A binder for this HPt domain-containing protein has to cover hydrophobic side chains on a helical surface that is also studded with polar and charged groups. Leucine, isoleucine and valine lie among arginines, histidines and glutamates, so burying the former risks stripping water from the latter without offering them a partner.

Target sequence: MISWRCREDSMMLELQDLVQRLEATGRQILETPTQLDLHRDLLQLIHQISVLARAPDLPLFLRSGAKDIETSAVRVARTLEAPASPDLAEIVREMQASLEALRSAIERGRA

Starting binder, a helical minibinder of 69 residues: MKELKKKLKKAKKKYRRLRRRLMEYLILYMDGPEDVDEEDIDELIKEVSRELERTIEEMKKYQKIIKKA

Backbone model:
Amino acid sequence: MISWRCREDSMMLELQDLVQRLEATGRQILETPTQLDLHRDLLQLIHQISVLARAPDLPLFLRSGAKDIETSAVRVARTLEAPASPDLAEIVREMQASLEALRSAIERGRA
Amino acid sequence: MKELKKKLKKAKKKYRRLRRRLMEYLILYMDGPEDVDEEDIDELIKEVSRELERTIEEMKKYQKIIKKA
């Protein structure tokens, strides 16, 4: 039981780190959408957030937020396949809004 | 120099192929049919990700050498 609470806290810290890394990646995509590392980094972060979105030990409201991030990040990744897309900035900002919502949910969950 | 540019072009093609394959595996992991084993797909994602990282490092090495020339 104590180990369960410690594991949940560890997963919430991991989720916070992923949110921060996705926020940073989103900003970099807006600056330099053709940078080679950013597409790879985004796909790796999508994988990591997808794992947490399906983790039974993570509270449902956080899993739901992680699922929203997964969806919006995939849209960004698909848009990056055609980097001249005029919608890229809007799609990245939608991901950033979902990240802010999840950040707020994490803060409420830790309180 | 000419051979190195050929190697870079080949690596770029491999990079695009691996990137597309990784996206396909991610979609399968996220929205795949019930009979898809998530553990098997996760392993495929890890394998493709490792190969993608190696290919990107290879490309960066070639680009750095070409830029110096």

Every structure and every verdict on binding here comes from computation, with nothing measured. Mutations are always in the binder, and each mutant is made from and compared with the template, the best design so far.

## Mutant 1: M30Y

M30Y, in the binder's first helix, is predicted to impair binding severely. Met30 lies against target Arg54, Glu70 and Val74, and its backbone hydrogen-bonds to Arg54. With tyrosine, the binder cannot be placed reliably, perhaps because a rigid ring cannot follow the surface as flexible methionine does.

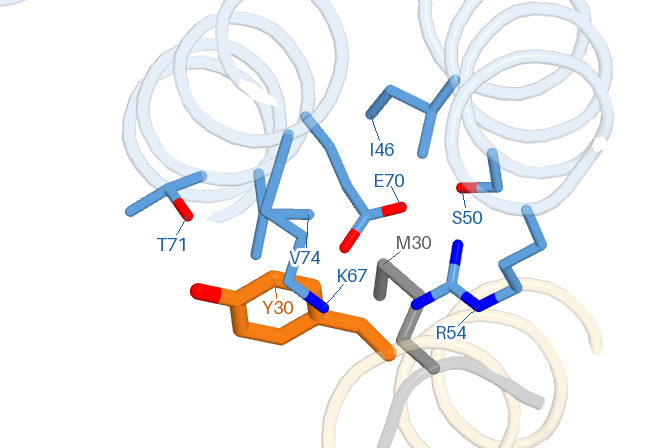
M30Y is overlaid on the template's pose, with the old side chain gray, the new one orange and target residues, including Arg54, Glu70 and Val74, blue. The close-ups each come from a single predicted structure, whose polar contacts are dashed; the discussion ignores those that don't recur across predictions.

## Mutant 2: M30V

M30V also brings a large predicted loss, with no dependable binding mode. Valine is hydrophobic but short and branched, so greasiness alone seems insufficient here. Methionine's reach may matter too.

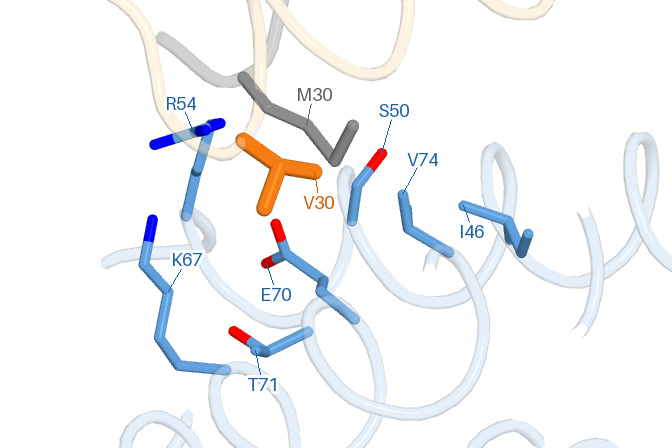
M30V is shown with target Arg54, Glu70 and Val74.

## Mutant 3: M30F

With M30F, predicted binding is greatly reduced and the pose is again uncertain. Phenylalanine lacks tyrosine's hydroxyl, which suggests that the ring itself fits poorly. The template keeps Met30.

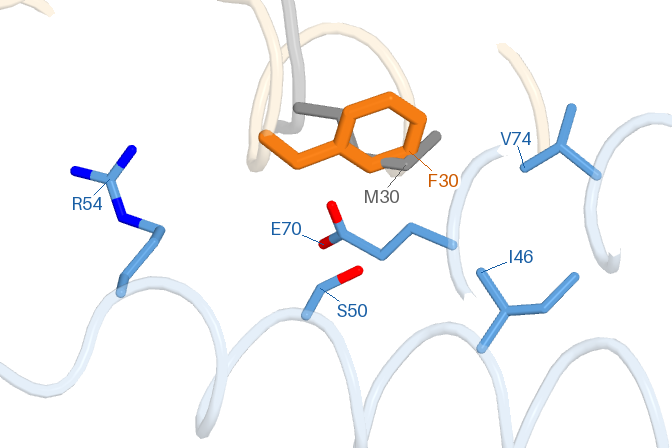
M30F appears among target Ile46, Ser50, Arg54, Glu70 and Val74.

## Mutant 4: Y29W

Y29W, one position earlier, is expected to hurt. Binder Tyr29 rests on target Ser50 and Arg54, whereas tryptophan rests on Val51, and binder Met30 picks up Ser50. Losing the aromatic contact with arginine may outweigh these additions, and the mutation is dropped.

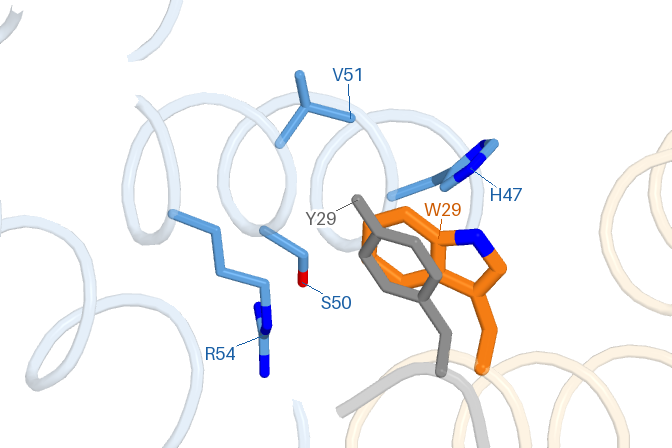
Y29W is shown with target His47, Ser50, Val51 and Arg54.

## Mutant 5: S49E

S49E, in the second helix, is predicted to improve binding. Serine has no lasting contact, but the longer glutamate reaches target Gln44 and hydrogen-bonds to His47, a plausible match for this polar patch. Binder Tyr15 also gains a hydrogen bond to target His39, while binder Arg19 gains one to the backbone of target Ala77 and stops packing against His39. This mutant becomes the template.

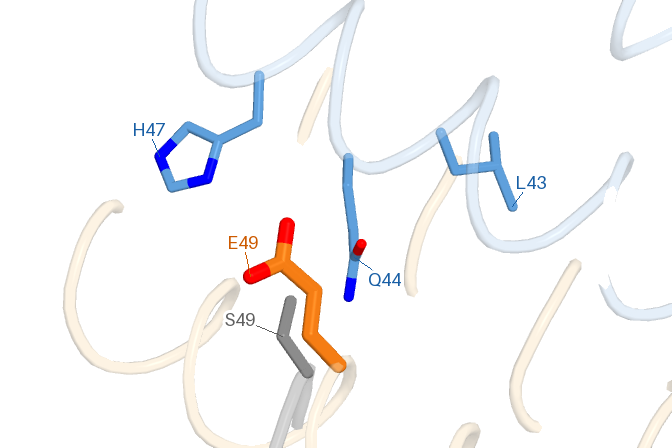
S49E is shown beside target Leu43, Gln44 and His47.

## Mutant 6: I56L

The modelled interface deteriorates with I56L. Ile56, in the second helix, contacts target Leu36 and Arg40, while leucine meets Asp37, probably a poorer partner for a hydrocarbon. The newly acquired hydrogen bonds of binder Tyr15 and Arg19 also give way to other contacts. Ile56 stays.

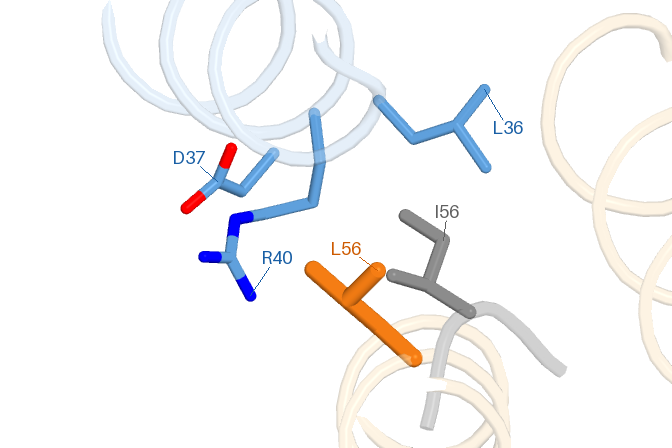
I56L appears with target Leu36, Asp37 and Arg40.

## Mutant 7: R20D/I27T/M30V

R20D/I27T/M30V gives a large predicted loss. Binder Thr27 gains a hydrogen bond to target Arg78, but Asp20 puts a negative charge near target Glu81. Val30 retains target Glu70 while giving up Arg54 and Val74. Since M30V alone was heavily penalized, it is a likely contributor, and charge repulsion may add to the cost.

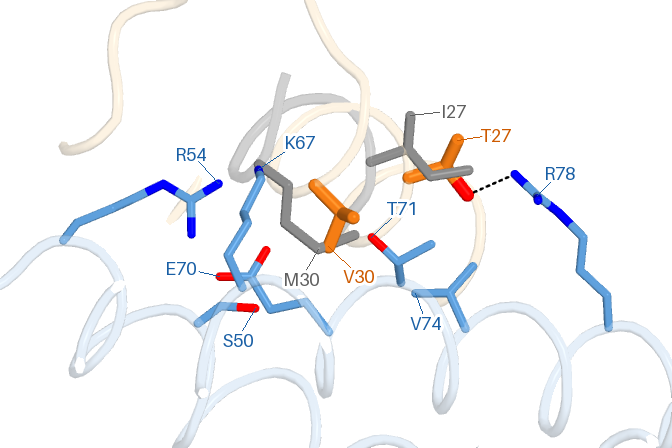
M30V and I27T are shown with target Arg54, Glu70, Val74 and Arg78.

## Mutant 8: R19L/L22Y/M23L

Predicted binding is improved by R19L/L22Y/M23L, all in the first helix. Leu19 trades arginine's hydrogen bonds for packing against target His39, Arg40 and Leu43. Tyr22 keeps target Leu43 and adds Gln44, while Leu23 adds target Val74 to Leu43, Ala77 and Arg78. Fuller hydrophobic coverage around Leu43 may explain the gain, though no single mutation can be credited. All three enter the template.

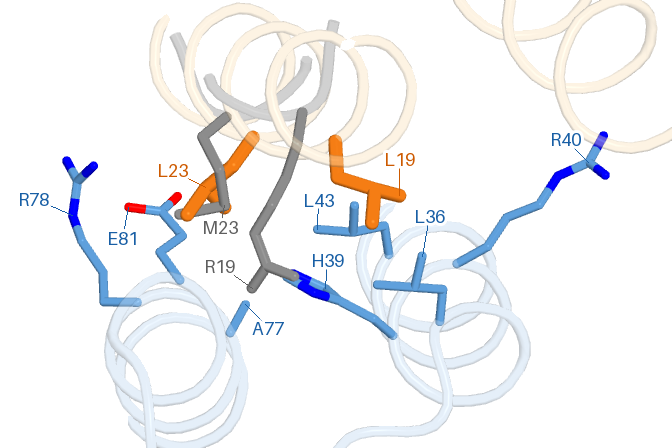
R19L and M23L are shown with target His39, Arg40, Leu43, Ala77 and Arg78.

## Mutant 9: L19R/R20D/E49R

L19R/R20D/E49R is expected to hurt badly. Binder Arg19 contacts target His39 and Glu81 but abandons Arg40 and Leu43, and binder Asp20 again sits near the like-charged Glu81. Arg49 still meets target Gln44 and hydrogen-bonds to His47. Lost packing and repulsion are plausible causes, but they cannot be separated here.

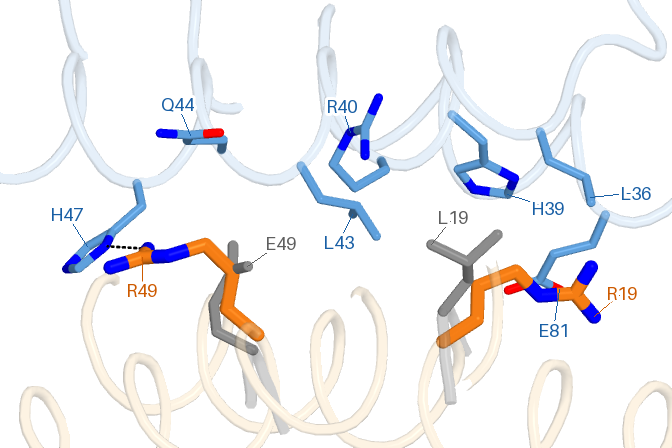
L19R and E49R appear with target His39, Leu43, Gln44, His47 and Glu81.

## Mutant 10: Y15F/L26F/E49V

Y15F/L26F/E49V sharply reduces predicted binding. In the template, Tyr15 touches target Leu36, Leu26 nestles among target Leu43, Ile46 and His47, and Glu49 hydrogen-bonds to target Gln44. The mutant has no trustworthy pose, so crowding by Phe26 and the loss of a polar partner at position 49 remain conjectures.

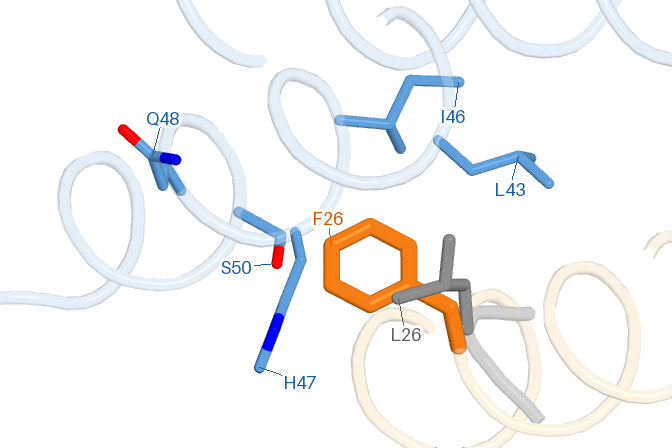
L26F is overlaid on the template's pose near target Leu43, Ile46 and His47.

## Mutant 11: E53Q

E53Q leaves predicted binding essentially unchanged. The salt bridge from this second-helix position to target Arg40 becomes a hydrogen bond, suggesting that a neutral polar partner suffices. The template retains Glu53.

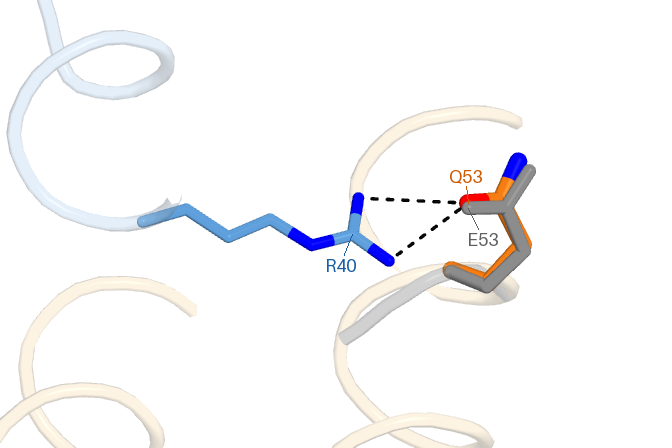
E53Q is shown with target Arg40.

## Mutant 12: L52I

L52I yields a predicted gain. Both isomers lie against target Arg40, so the local contact does not explain it. Elsewhere, binder Tyr15 gains a hydrogen bond to target Asp37, and binder Arg16 and Leu19 reach target Leu36, while binder Ile45 leaves target His47. The binder may settle a little differently, and Ile52 is carried forward.

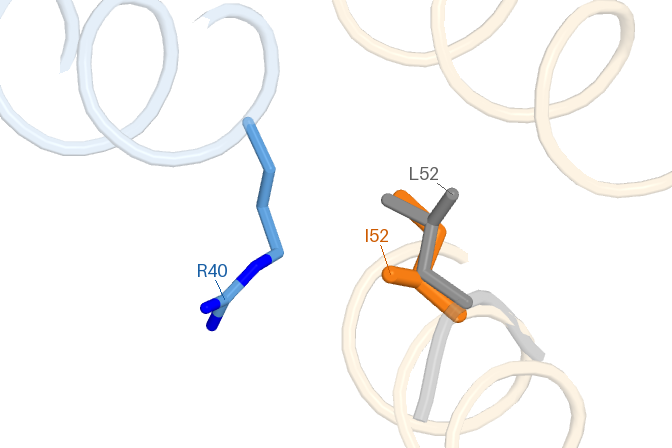
L52I appears beside target Arg40.

## Mutant 13: K9E/D42L/K60R

K9E/D42L/K60R makes no appreciable difference to predicted binding. Binder positions 9 and 60 lack persistent target contacts before and after, and position 42 only grazes target His47. Such peripheral sites appear tolerant, and the template stands.

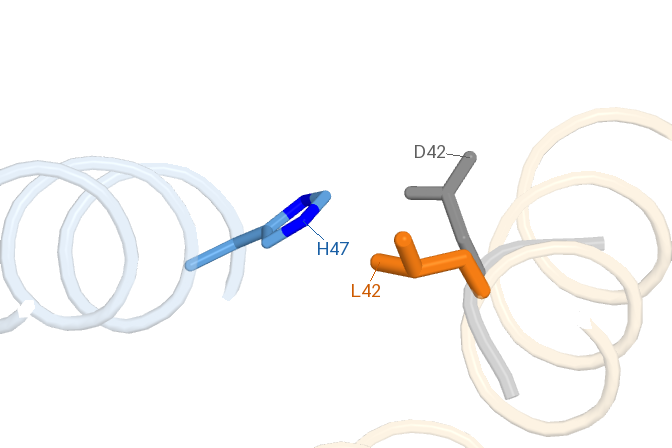
D42L is shown with target His47.

## Mutant 14: M30E

With M30E, the modelled interface deteriorates greatly. Met30 by now touches target Ile46, Ser50, Arg54, Glu70 and Val74. Glutamate still meets Arg54 and forms a salt bridge with target Lys67, but it loses the hydrophobic partners and approaches the negative Glu70. Binder Glu24 also loses its salt bridge to target Arg78. The new ion pair apparently cannot repay these costs.

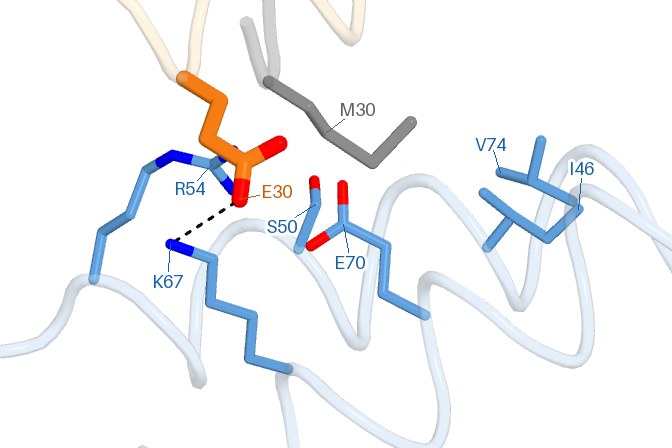
M30E is shown among target Ile46, Arg54, Lys67, Glu70 and Val74.

## Mutant 15: D42G

Predicted binding is about the same with D42G. Only a glancing contact with target His47 disappears, further evidence that this side chain contributes little in the current template. The mutation is not kept.

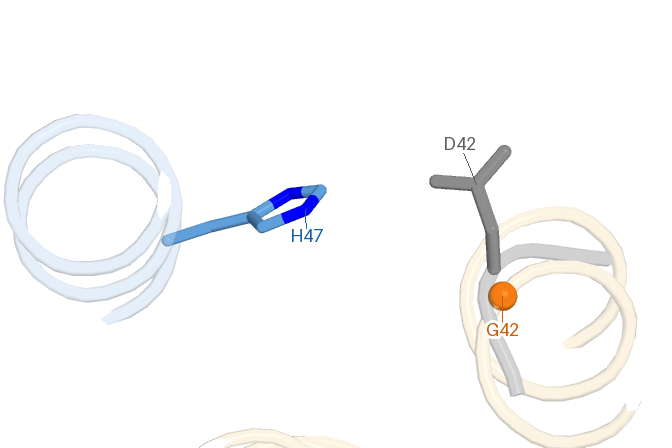
D42G appears with target His47.

## Mutant 16: I27V

I27V is predicted to be neutral. Either side chain merely brushes target Val74 and Arg78, so trimming it probably removes little buried surface. Ile27 remains.

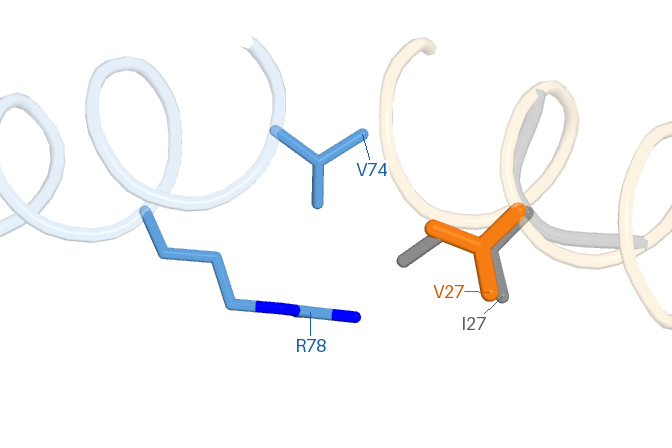
I27V is shown with target Val74 and Arg78.

## Mutant 17: Y15A/Y22D/L23S

Y15A/Y22D/L23S produces a large predicted loss. In the template, Tyr15 meets target Leu36 and Asp37, while Tyr22 and Leu23 both cover target Leu43. Small or polar replacements presumably remove much of this packing, although the mutant's placement is too uncertain to show it.

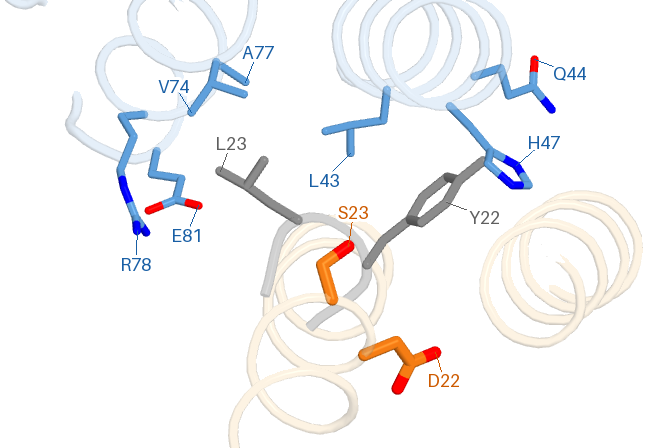
L23S and Y22D are overlaid on the template's pose near target Leu43, Gln44, Val74 and Ala77.

## Mutant 18: L26Y/Y29T/I56Y

L26Y/Y29T/I56Y is predicted to impair binding heavily, and no reliable complex emerges. Tyrosine may be too bulky where Leu26 meets target Leu43, Ile46 and His47, or where Ile56 meets target Arg40. Threonine may be too short to replace Tyr29 over target Ser50, Val51 and Arg54. None of these mutations is adopted.

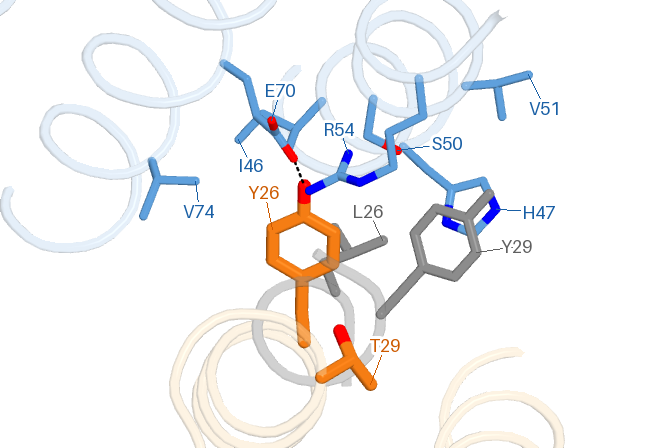
L26Y and Y29T appear with target Ile46, His47, Ser50, Val51 and Arg54.

## The final design

The best design is mutant 12, which carries R19L/L22Y/M23L/S49E/L52I. Its predicted binding is far better than that of the starting binder, and its interface is modelled with confidence.

Final sequence: MKELKKKLKKAKKKYRRLLRRYLEYLILYMDGPEDVDEEDIDELIKEVEREIERTIEEMKKYQKIIKKA

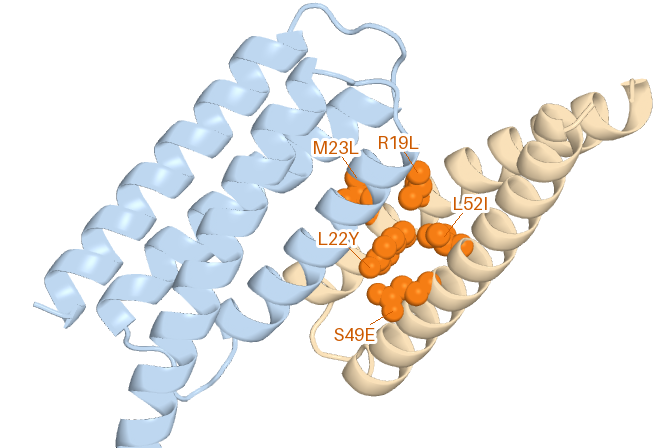
The final complex is shown with the target pale blue, the binder pale orange and side chains that differ from the start as orange spheres.

## What this target wants

The predictions favor a continuous hydrophobic face on the binder's first helix. Leu19, Tyr22, Leu23 and Leu26 surround target Leu43, with Tyr15 over target Leu36 at one end and Tyr29 against target Arg54 at the other. The clearest preference is at position 30, which appears to need a long, flexible, nonpolar side chain: methionine outperforms tyrosine, phenylalanine, valine and glutamate by a wide margin.

On the second helix, the predictions favor isoleucines at 52 and 56 against target Arg40, glutamate or glutamine at 53 to pair with that arginine, and a glutamate at 49, which can reach toward target Gln44 and His47. Binder positions 9, 27, 42 and 60 tolerate the changes tried in mutants 13, 15 and 16.

Tryptophan at 29 and leucine at 56 are each expected to hurt. On the weaker evidence of combined mutations, the predictions also argue against an acid at 20 near target Glu81, an aromatic ring at 26, and small or polar residues in place of Tyr15, Tyr22 and Leu23.